The target was a CMP/dCMP-type deaminase domain-containing protein, and the binder was a 116-residue nanobody.

Target sequence: MSTTPSPSPASTAPGTGREPNAADRDWLALACELAALCPPSATAFSVGAVVVAADGTELARGYSRENDPHDHAEEGALAKVPAGDPRLATATIYSSLEPCARRASRPRPCARLIESAGLRRVVTAWTEPDTFVPDADGTGLLEAAGIPVLTLPDYTAAAQAPNRHLLG

Starting nanobody: EVQLVESGGGQVETGGSLRLSCQASGSTSSIFYMAWFRQRPGKEREFVATIYRRLGTTTYGSSVKGRFTISRDNAKSTVYLQMNSLKPEDTAVYYCYAESIYGESWGQGTQVTVSS

In silico complex, binder last:
Amino acid sequence: MSTTPSPSPASTAPGTGREPNAADRDWLALACELAALCPPSATAFSVGAVVVAADGTELARGYSRENDPHDHAEEGALAKVPAGDPRLATATIYSSLEPCARRASRPRPCARLIESAGLRRVVTAWTEPDTFVPDADGTGLLEAAGIPVLTLPDYTAAAQAPNRHLLG
Amino acid sequence: EVQLVESGGGQVETGGSLRLSCQASGSTSSIFYMAWFRQRPGKEREFVATIYRRLGTTTYGSSVKGRFTISRDNAKSTVYLQMNSLKPEDTAVYYCYAESIYGESWGQGTQVTVSS
Repeated sequence: MSTTPSPSPASTAPGTGREPNAADRDWLALACELAALCPPSATAFSVGAVVVAADGTELARGYSRENDPHDHAEEGALAKVPAGDPRLATATIYSSLEPCARRASRPRPCARLIESAGLRRVVTAWTEPDTFVPDADGTGLLEAAGIPVLTLPDYTAAAQAPNRHLLG
Repeated sequence: EVQLVESGGGQVETGGSLRLSCQASGSTSSIFYMAWFRQRPGKEREFVATIYRRLGTTTYGSSVKGRFTISRDNAKSTVYLQMNSLKPEDTAVYYCYAESIYGESWGQGTQVTVSS
């Protein structure tokens, strides 16, 4: 700990800013592993997600196509948290892939769902190449709403592993 | 950094069994998953099996599914490959593999020879 550390009960607690802490890395690693549970797909990326309260409590987890072929990991995870749960306002969501800004199968993309749930932070391992299109990318949408998106490139290989058949 | 050491290779008759072990050392908490690959004579290295560190999820190559089982002992930082119903086509050098935040790590390989 190079700064003013919290007491030991906060060892799973997400960071609060743009610098990832050890807990952020552990939660992101879990999100990357959850992607390996996804039903196989030839046309959609496999993604895992975990929602964690400020005190380090896991609120929910999800993965692509968990219950429906069109389910996104972030959507599925957020749907498991009771509507209006006050812990969401300070929660971090960990997703193996950048939350989407566009979605053909559902009315609201995951970036909009994260924004409307009021989450504090997003931590991700990988930015999908097609999502760098200006004007509608999920990172840009979230940052404009004051929700930082942290990408940890050391985790990209883990996030890509269940998706290598889609990447060439 | 992660270092990997395989053991358990050897010679066995068709229909027999062998169990390979791979012990990881170094920064083992940084491992996302471990796997086995093999290189048959004159062929490129091919995927055999994967096991994920946290959730224990496994996947298998089509030529070994139902015959080989990958397992782990996280306390010993060790993965195993139980190879049953061995065929001459399984003759290869078997390599342990790990993906971690430091990148790829490979073991030195262990020879498996399946005789008629």

The site was mostly helical. One stretch of the target ran from D26 to L37 and mixed acidic side chains with alanines and leucines, and another ran from D154 to R164. Residues are numbered sequentially along each chain, not by an antibody scheme. All structures and changes in binding described here were computed, and none was measured.

In the starting model, the nanobody's CDR2 lay along the first stretch through Y52, R54, L55 and T57. F32 and Y33 in CDR1, and E99 and I101 in CDR3, reached the second. Each mutant was built on the running best and compared with it.

## Mutant 1

Under Y52->F/L55->P/T57->S, predicted affinity for the target went down sharply. These CDR2 residues had covered target L30, E33, L34, A36 and L37, and the mutant could not be placed reliably. Proline lacks a backbone NH, so it may have broken the main-chain hydrogen bond from position 55 to target E33, though its effect was not isolated. The starting design was kept.

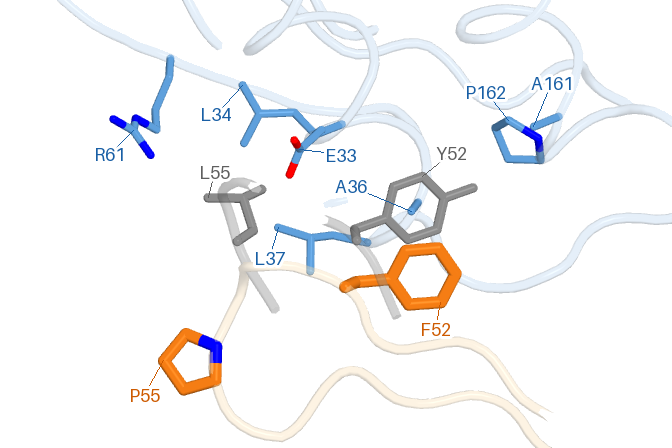
Y52->F and L55->P laid onto the earlier pose near target E33, L34 and A36, with old side chains gray, new ones orange and target residues blue. Dashes in these pictures mark polar contacts in a single prediction; the discussion ignores those that don't recur across predictions.

## Mutant 2

Once T57->S/Y102->V/E104->S was adopted, the binder was predicted to bind much more loosely, and the mutant was dropped. No dependable pose emerged. Only T57 had made a steady contact, against target L37, and serine lacks its methyl group. The CDR3 mutations could also have mattered, by altering the loop's shape.

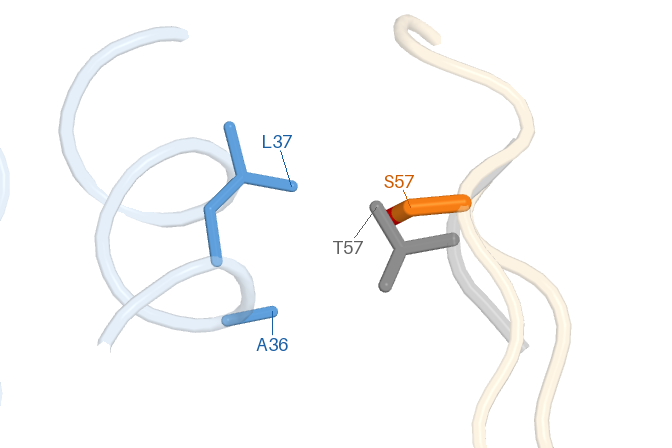
T57->S beside target A36 and L37.

## Mutant 3

With F32->K/Y52->L/T57->V, the binder was expected to bind far less readily. The model found no convincing placement, and the starting design stayed. Binder F32 had rested on target A29, Y155 and A158, and Y52 on E33 and A36. Removing both rings probably cost too much packing surface, although the blame could not be divided.

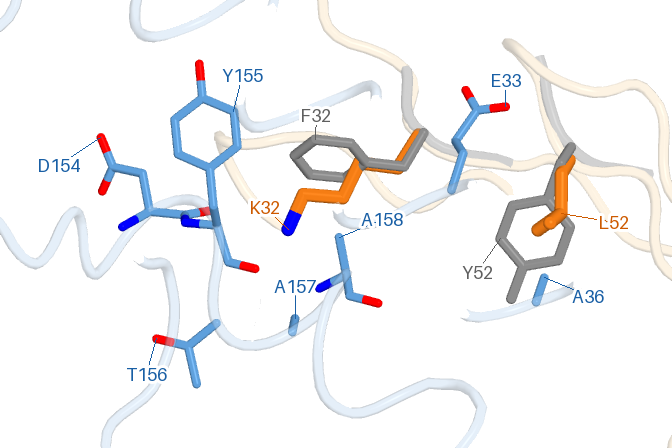
F32->K and Y52->L laid onto the earlier pose near target E33, A36, Y155 and A158.

## Mutant 4

R54->I seemed to enhance predicted affinity. This CDR2 arginine had formed a salt bridge with target D26 and leaned on A29, L30 and E33. Isoleucine gave up the bridge and the packing on E33, but kept the A29 and L30 contacts and the backbone hydrogen bond to E33. A compact, branched hydrophobe apparently suited that nonpolar patch better than a long, charged chain. This became the running best.

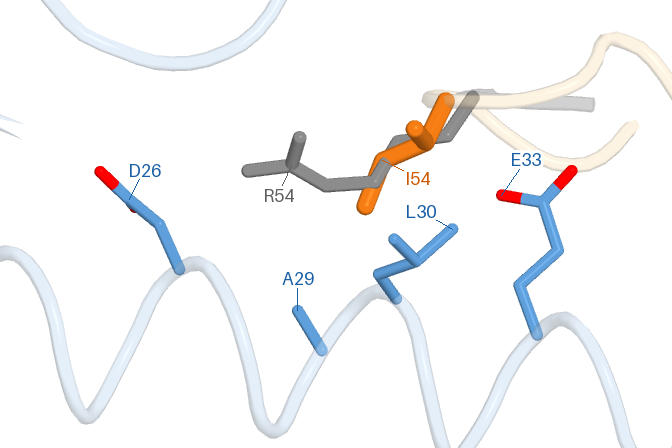
R54->I among target D26, A29, L30 and E33.

## Mutant 5

Under Y33->F/Y52->Q/T57->A, computed affinity fell steeply, and the mutant was set aside. Binder position 33 lost its contact with target A161, and position 57 lost L37. Q52 hydrogen-bonded to the backbone of target E33 but no longer covered A36. The pose shifted: binder R53 and I54 gained contacts with E33, while G56 lost its bond there and E99 left target A157. The new contacts apparently did not repay the lost ones.

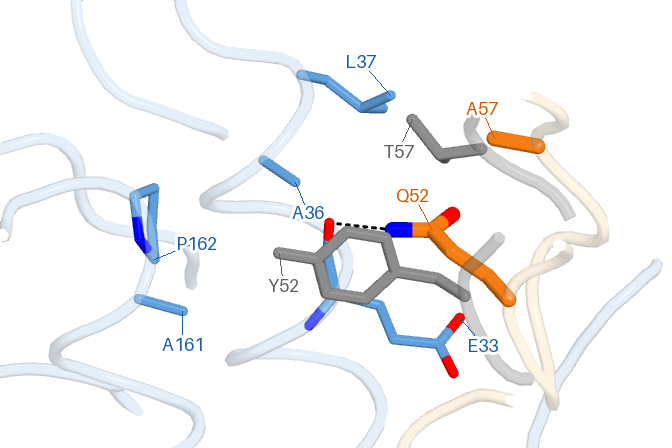
Y52->Q and T57->A near target E33, A36 and L37.

## Mutant 6

Once F32->R was introduced, the modelled binder held the target more loosely. The CDR1 arginine still lay against target Y155 and added a hydrogen bond to the backbone of D154, but it lost the phenylalanine's contact with A158. Binder I101 also came away from D154 and Y155. The lost packing seemed to outweigh the gains, which included binder F47 meeting target R164 and I54 meeting E33. The running best was unchanged.

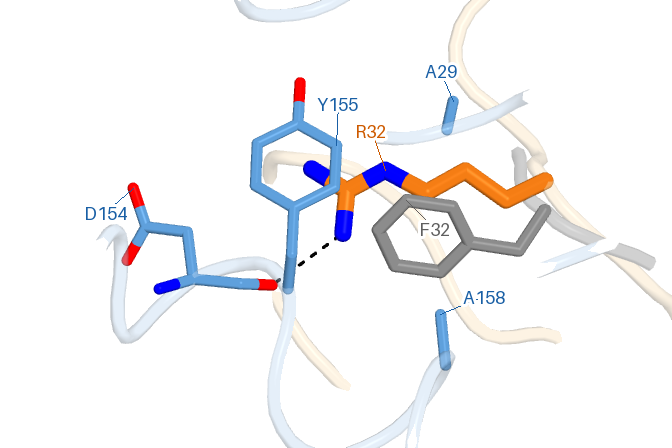
F32->R beside target D154, Y155 and A158.

## Mutant 7

Carrying F32->W, the binder was predicted to bind much less readily, so the mutation was rejected. No reliable complex was obtained. Tryptophan kept the aromatic character, but its broad, rigid ring may not have fitted where phenylalanine met target Y155 and A158.

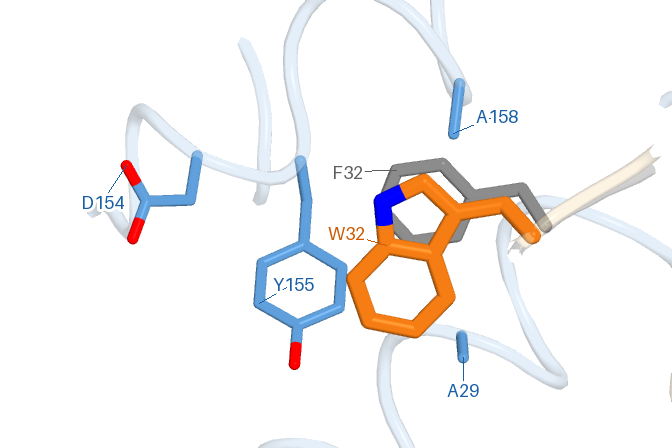
F32->W near target A29, Y155 and A158.

## Mutant 8

Y52->I seemed to diminish predicted affinity greatly, and was not kept. This mutation alone left the nanobody without a credible pose. Tyrosine had lain across target E33 and A36, and a shorter, branched side chain probably could not supply the same flat surface. Hydrophobicity by itself appeared insufficient here.

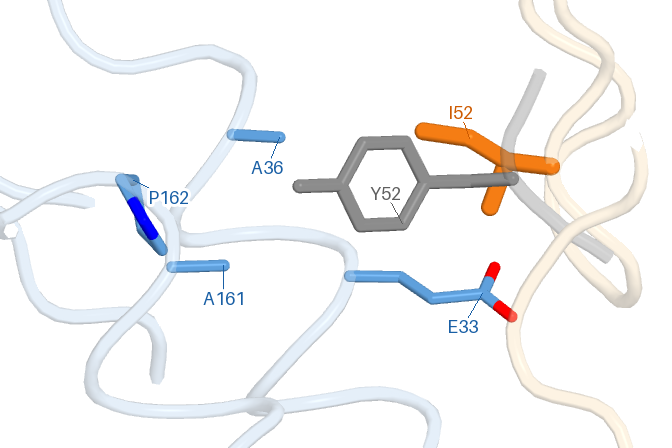
Y52->I near target E33, A36 and P162.

## Mutant 9

Under F32->R/R53->K/Y97->E, predicted affinity went up. R32 behaved as in mutant 6, bonding to the backbone of target D154 and resting on Y155, and I101 again lost its contacts. K53 only grazed target E33. E97, at the base of CDR3, formed a salt bridge with target R164, where the tyrosine had made no steady contact. Binder framework residues F37 and F47 packed against R164 too, and T50 hydrogen-bonded to it.

Because F32->R alone had been unfavorable, the gain presumably depended on one or both of its companions. The cluster around R164 was a plausible cause, but Y97->E was never tested alone. All three mutations entered the running best.

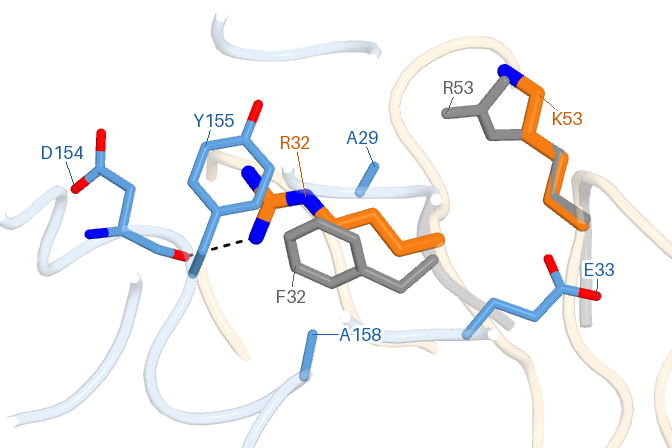
F32->R and R53->K near target E33, D154 and Y155.

## Mutant 10

Once G56->P/T57->I/Y102->F was adopted, the binder was expected to bind more loosely. In the running best, G56 and T57 hydrogen-bonded to target E33 through their backbones, as did the T57 hydroxyl. The mutant lost these bonds, though I57 still packed on target A36 and L37. F102 made no steady contact, and the E97 salt bridge disappeared. Binder K53, I54 and L55 gained contacts with the helix, apparently too little to compensate. The mutant was discarded.

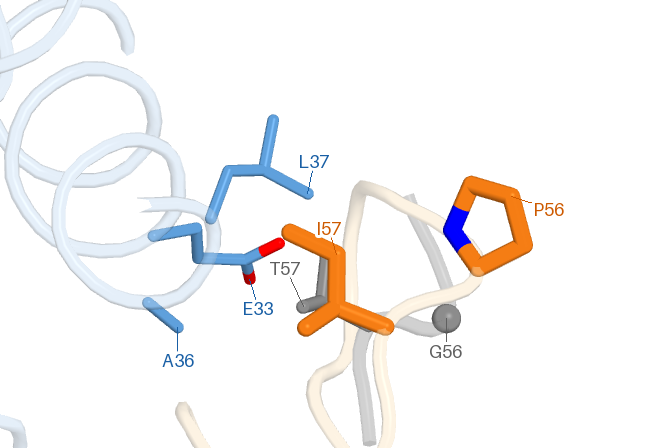
G56->P and T57->I beside target E33, A36 and L37.

## Mutant 11

With R32->L/K53->Y/T57->K, the modelled binder bound less readily, and the running best stood. L32 stayed on target Y155 but could not hydrogen-bond to D154, while Y53 hardly reached E33. K57 kept the backbone bond to target E33 and the packing on A36 and L37, yet lost threonine's side-chain contacts with E33 despite its complementary charge. Binder I101 regained Y155, and E97 lost its salt bridge. Fewer polar contacts may explain the decline.

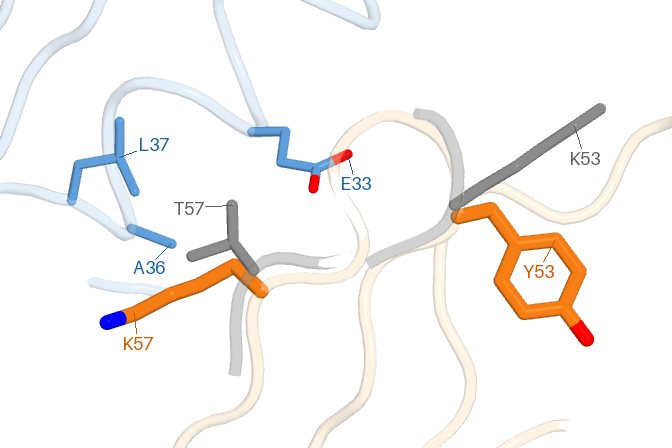
K53->Y and T57->K near target E33, A36 and L37.

## Mutant 12

Y33->M/I54->S/L55->Y seemed to cut predicted affinity severely, and none of it was carried forward. The pose was too uncertain to read. Binder Y33 had covered target A158 and A161, while I54 and L55 had shared L30. Serine offers little to a nonpolar patch and tyrosine may have crowded the helix, but neither explanation was tested separately.

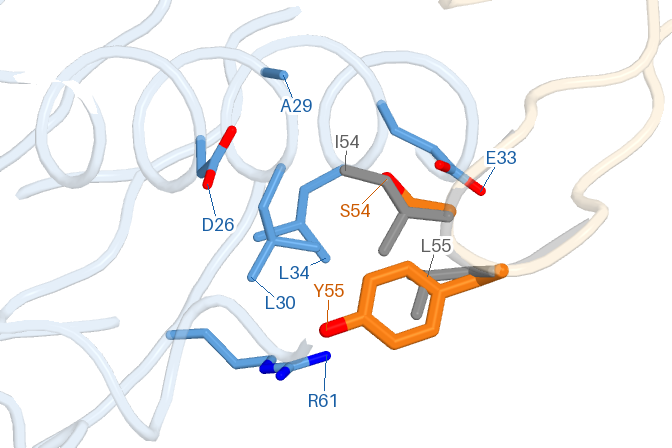
I54->S and L55->Y laid onto the earlier pose near target A29, L30 and E33.

## Mutant 13

Under Y52->F/Y102->F/E104->S, computed affinity rose, giving a new running best. F52 kept the contacts with target E33 and A36 and added P162, so one ring touched both stretches of the site. Losing the hydroxyl may have let it settle against the proline. F102 and S104 made no steady contacts, although indirect effects could not be excluded.

The salt bridge from binder E97 to target R164 vanished here too, so it was evidently dispensable. The result also suggested that Y52->F had not been the main problem in mutant 1.

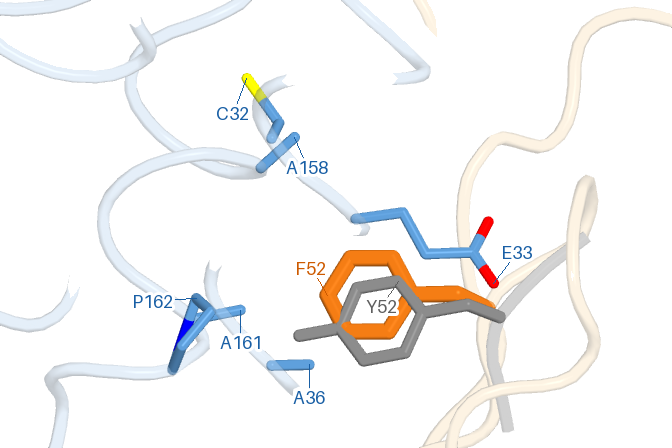
Y52->F among target E33, A36 and P162.

## Mutant 14

Once A35->P/F52->Y/L55->W was introduced, predicted binding became far looser, and the mutant was abandoned. It had no trustworthy pose. Tyrosine at 52 had been tolerated earlier, which cast more suspicion on the other mutations. Proline may have distorted the nanobody at position 35, which had only brushed target R164, or tryptophan may have been too large for leucine's place against L30 and E33.

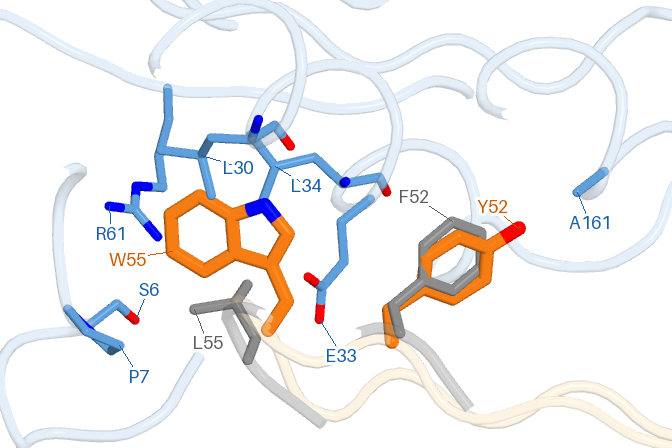
F52->Y and L55->W laid onto the earlier pose near target L30, E33 and L34.

## Mutant 15

Bearing I54->L/T57->M/E99->I, the binder was predicted to bind much less readily, and the running best was retained. L54 kept its backbone bond to target E33 but lost A29 and L30. M57 stayed on A36 and L37 without bonding to E33, and I99 moved from A157 to D154 and Y155.

The whole pose shifted. Binder R32 left target D154 and Y155 for A29 and a salt bridge with D26, F52 reached C32, and Y33 lost A161. Side-chain shape at 54 may have mattered, but the shift prevented assigning a single cause.

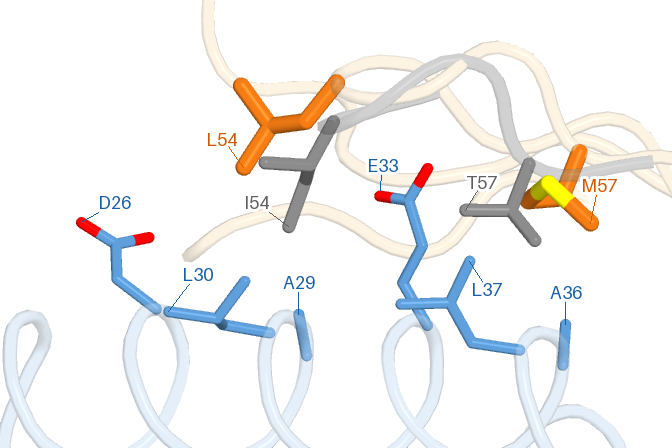
I54->L and T57->M near target A29, L30, E33 and L37.

## Mutant 16

R32->F/F52->Y/I54->R seemed to diminish predicted affinity markedly, and was rejected. It restored the starting residues at these positions. F32 regained target A158 but lost the bond to D154, and Y52 lost P162. R54 left A29 and bonded to the backbone of D26 without forming a salt bridge. The drop agreed with mutants 4 and 13, though it did not separate the contributions.

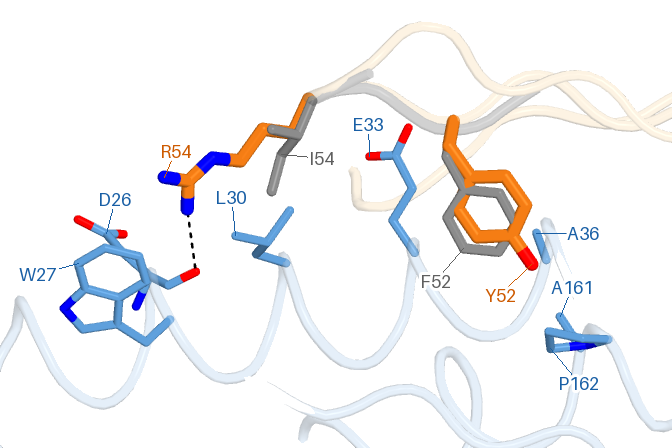
F52->Y and I54->R near target D26, L30, E33 and P162.

## The resulting design

The overall best was mutant 13, which carried F32->R/Y52->F/R53->K/R54->I/Y97->E/Y102->F/E104->S relative to the start. It was predicted to bind far better than the starting nanobody, with a confidently modelled interface.

Final sequence: EVQLVESGGGQVETGGSLRLSCQASGSTSSIRYMAWFRQRPGKEREFVATIFKILGTTTYGSSVKGRFTISRDNAKSTVYLQMNSLKPEDTAVYYCEAESIFGSSWGQGTQVTVSS

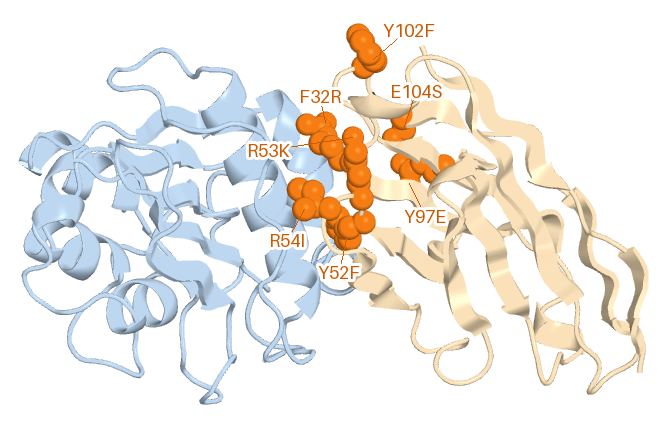
The whole final complex, with the target pale blue, the binder pale orange and side chains that differ from the start as orange spheres.

## What the predictions favored

The predictions favored a CDR2 fitted closely around target E33, with backbone hydrogen bonds from binder positions 54 to 57 and nonpolar packing on either side. Isoleucine at 54, against target A29 and L30, was the only improvement traced to a single mutation. Position 52 appeared to need an aromatic ring, with phenylalanine also reaching target P162. Leucine at 55, glycine at 56 and threonine at 57 were best left alone, although they were only ever changed alongside other residues. Threonine both bonded to target E33 and packed on A36 and L37.

On the other stretch, the favored design placed binder Y33 on target A158 and A161, and E99 on A157. Binder F37, F47 and T50 surrounded target R164 with aromatic packing and a hydrogen bond. Arginine at 32, against target D154 and Y155, was favored only in combination with other mutations.

The clearest things to avoid were tryptophan at 32, isoleucine at 52 and arginine at 54. Prolines in CDR2 and large aromatics at 55 were suspect on weaker evidence. Salt bridges were a poor guide, since predicted binding improved in mutants that lost the one to target D26 and the one to R164.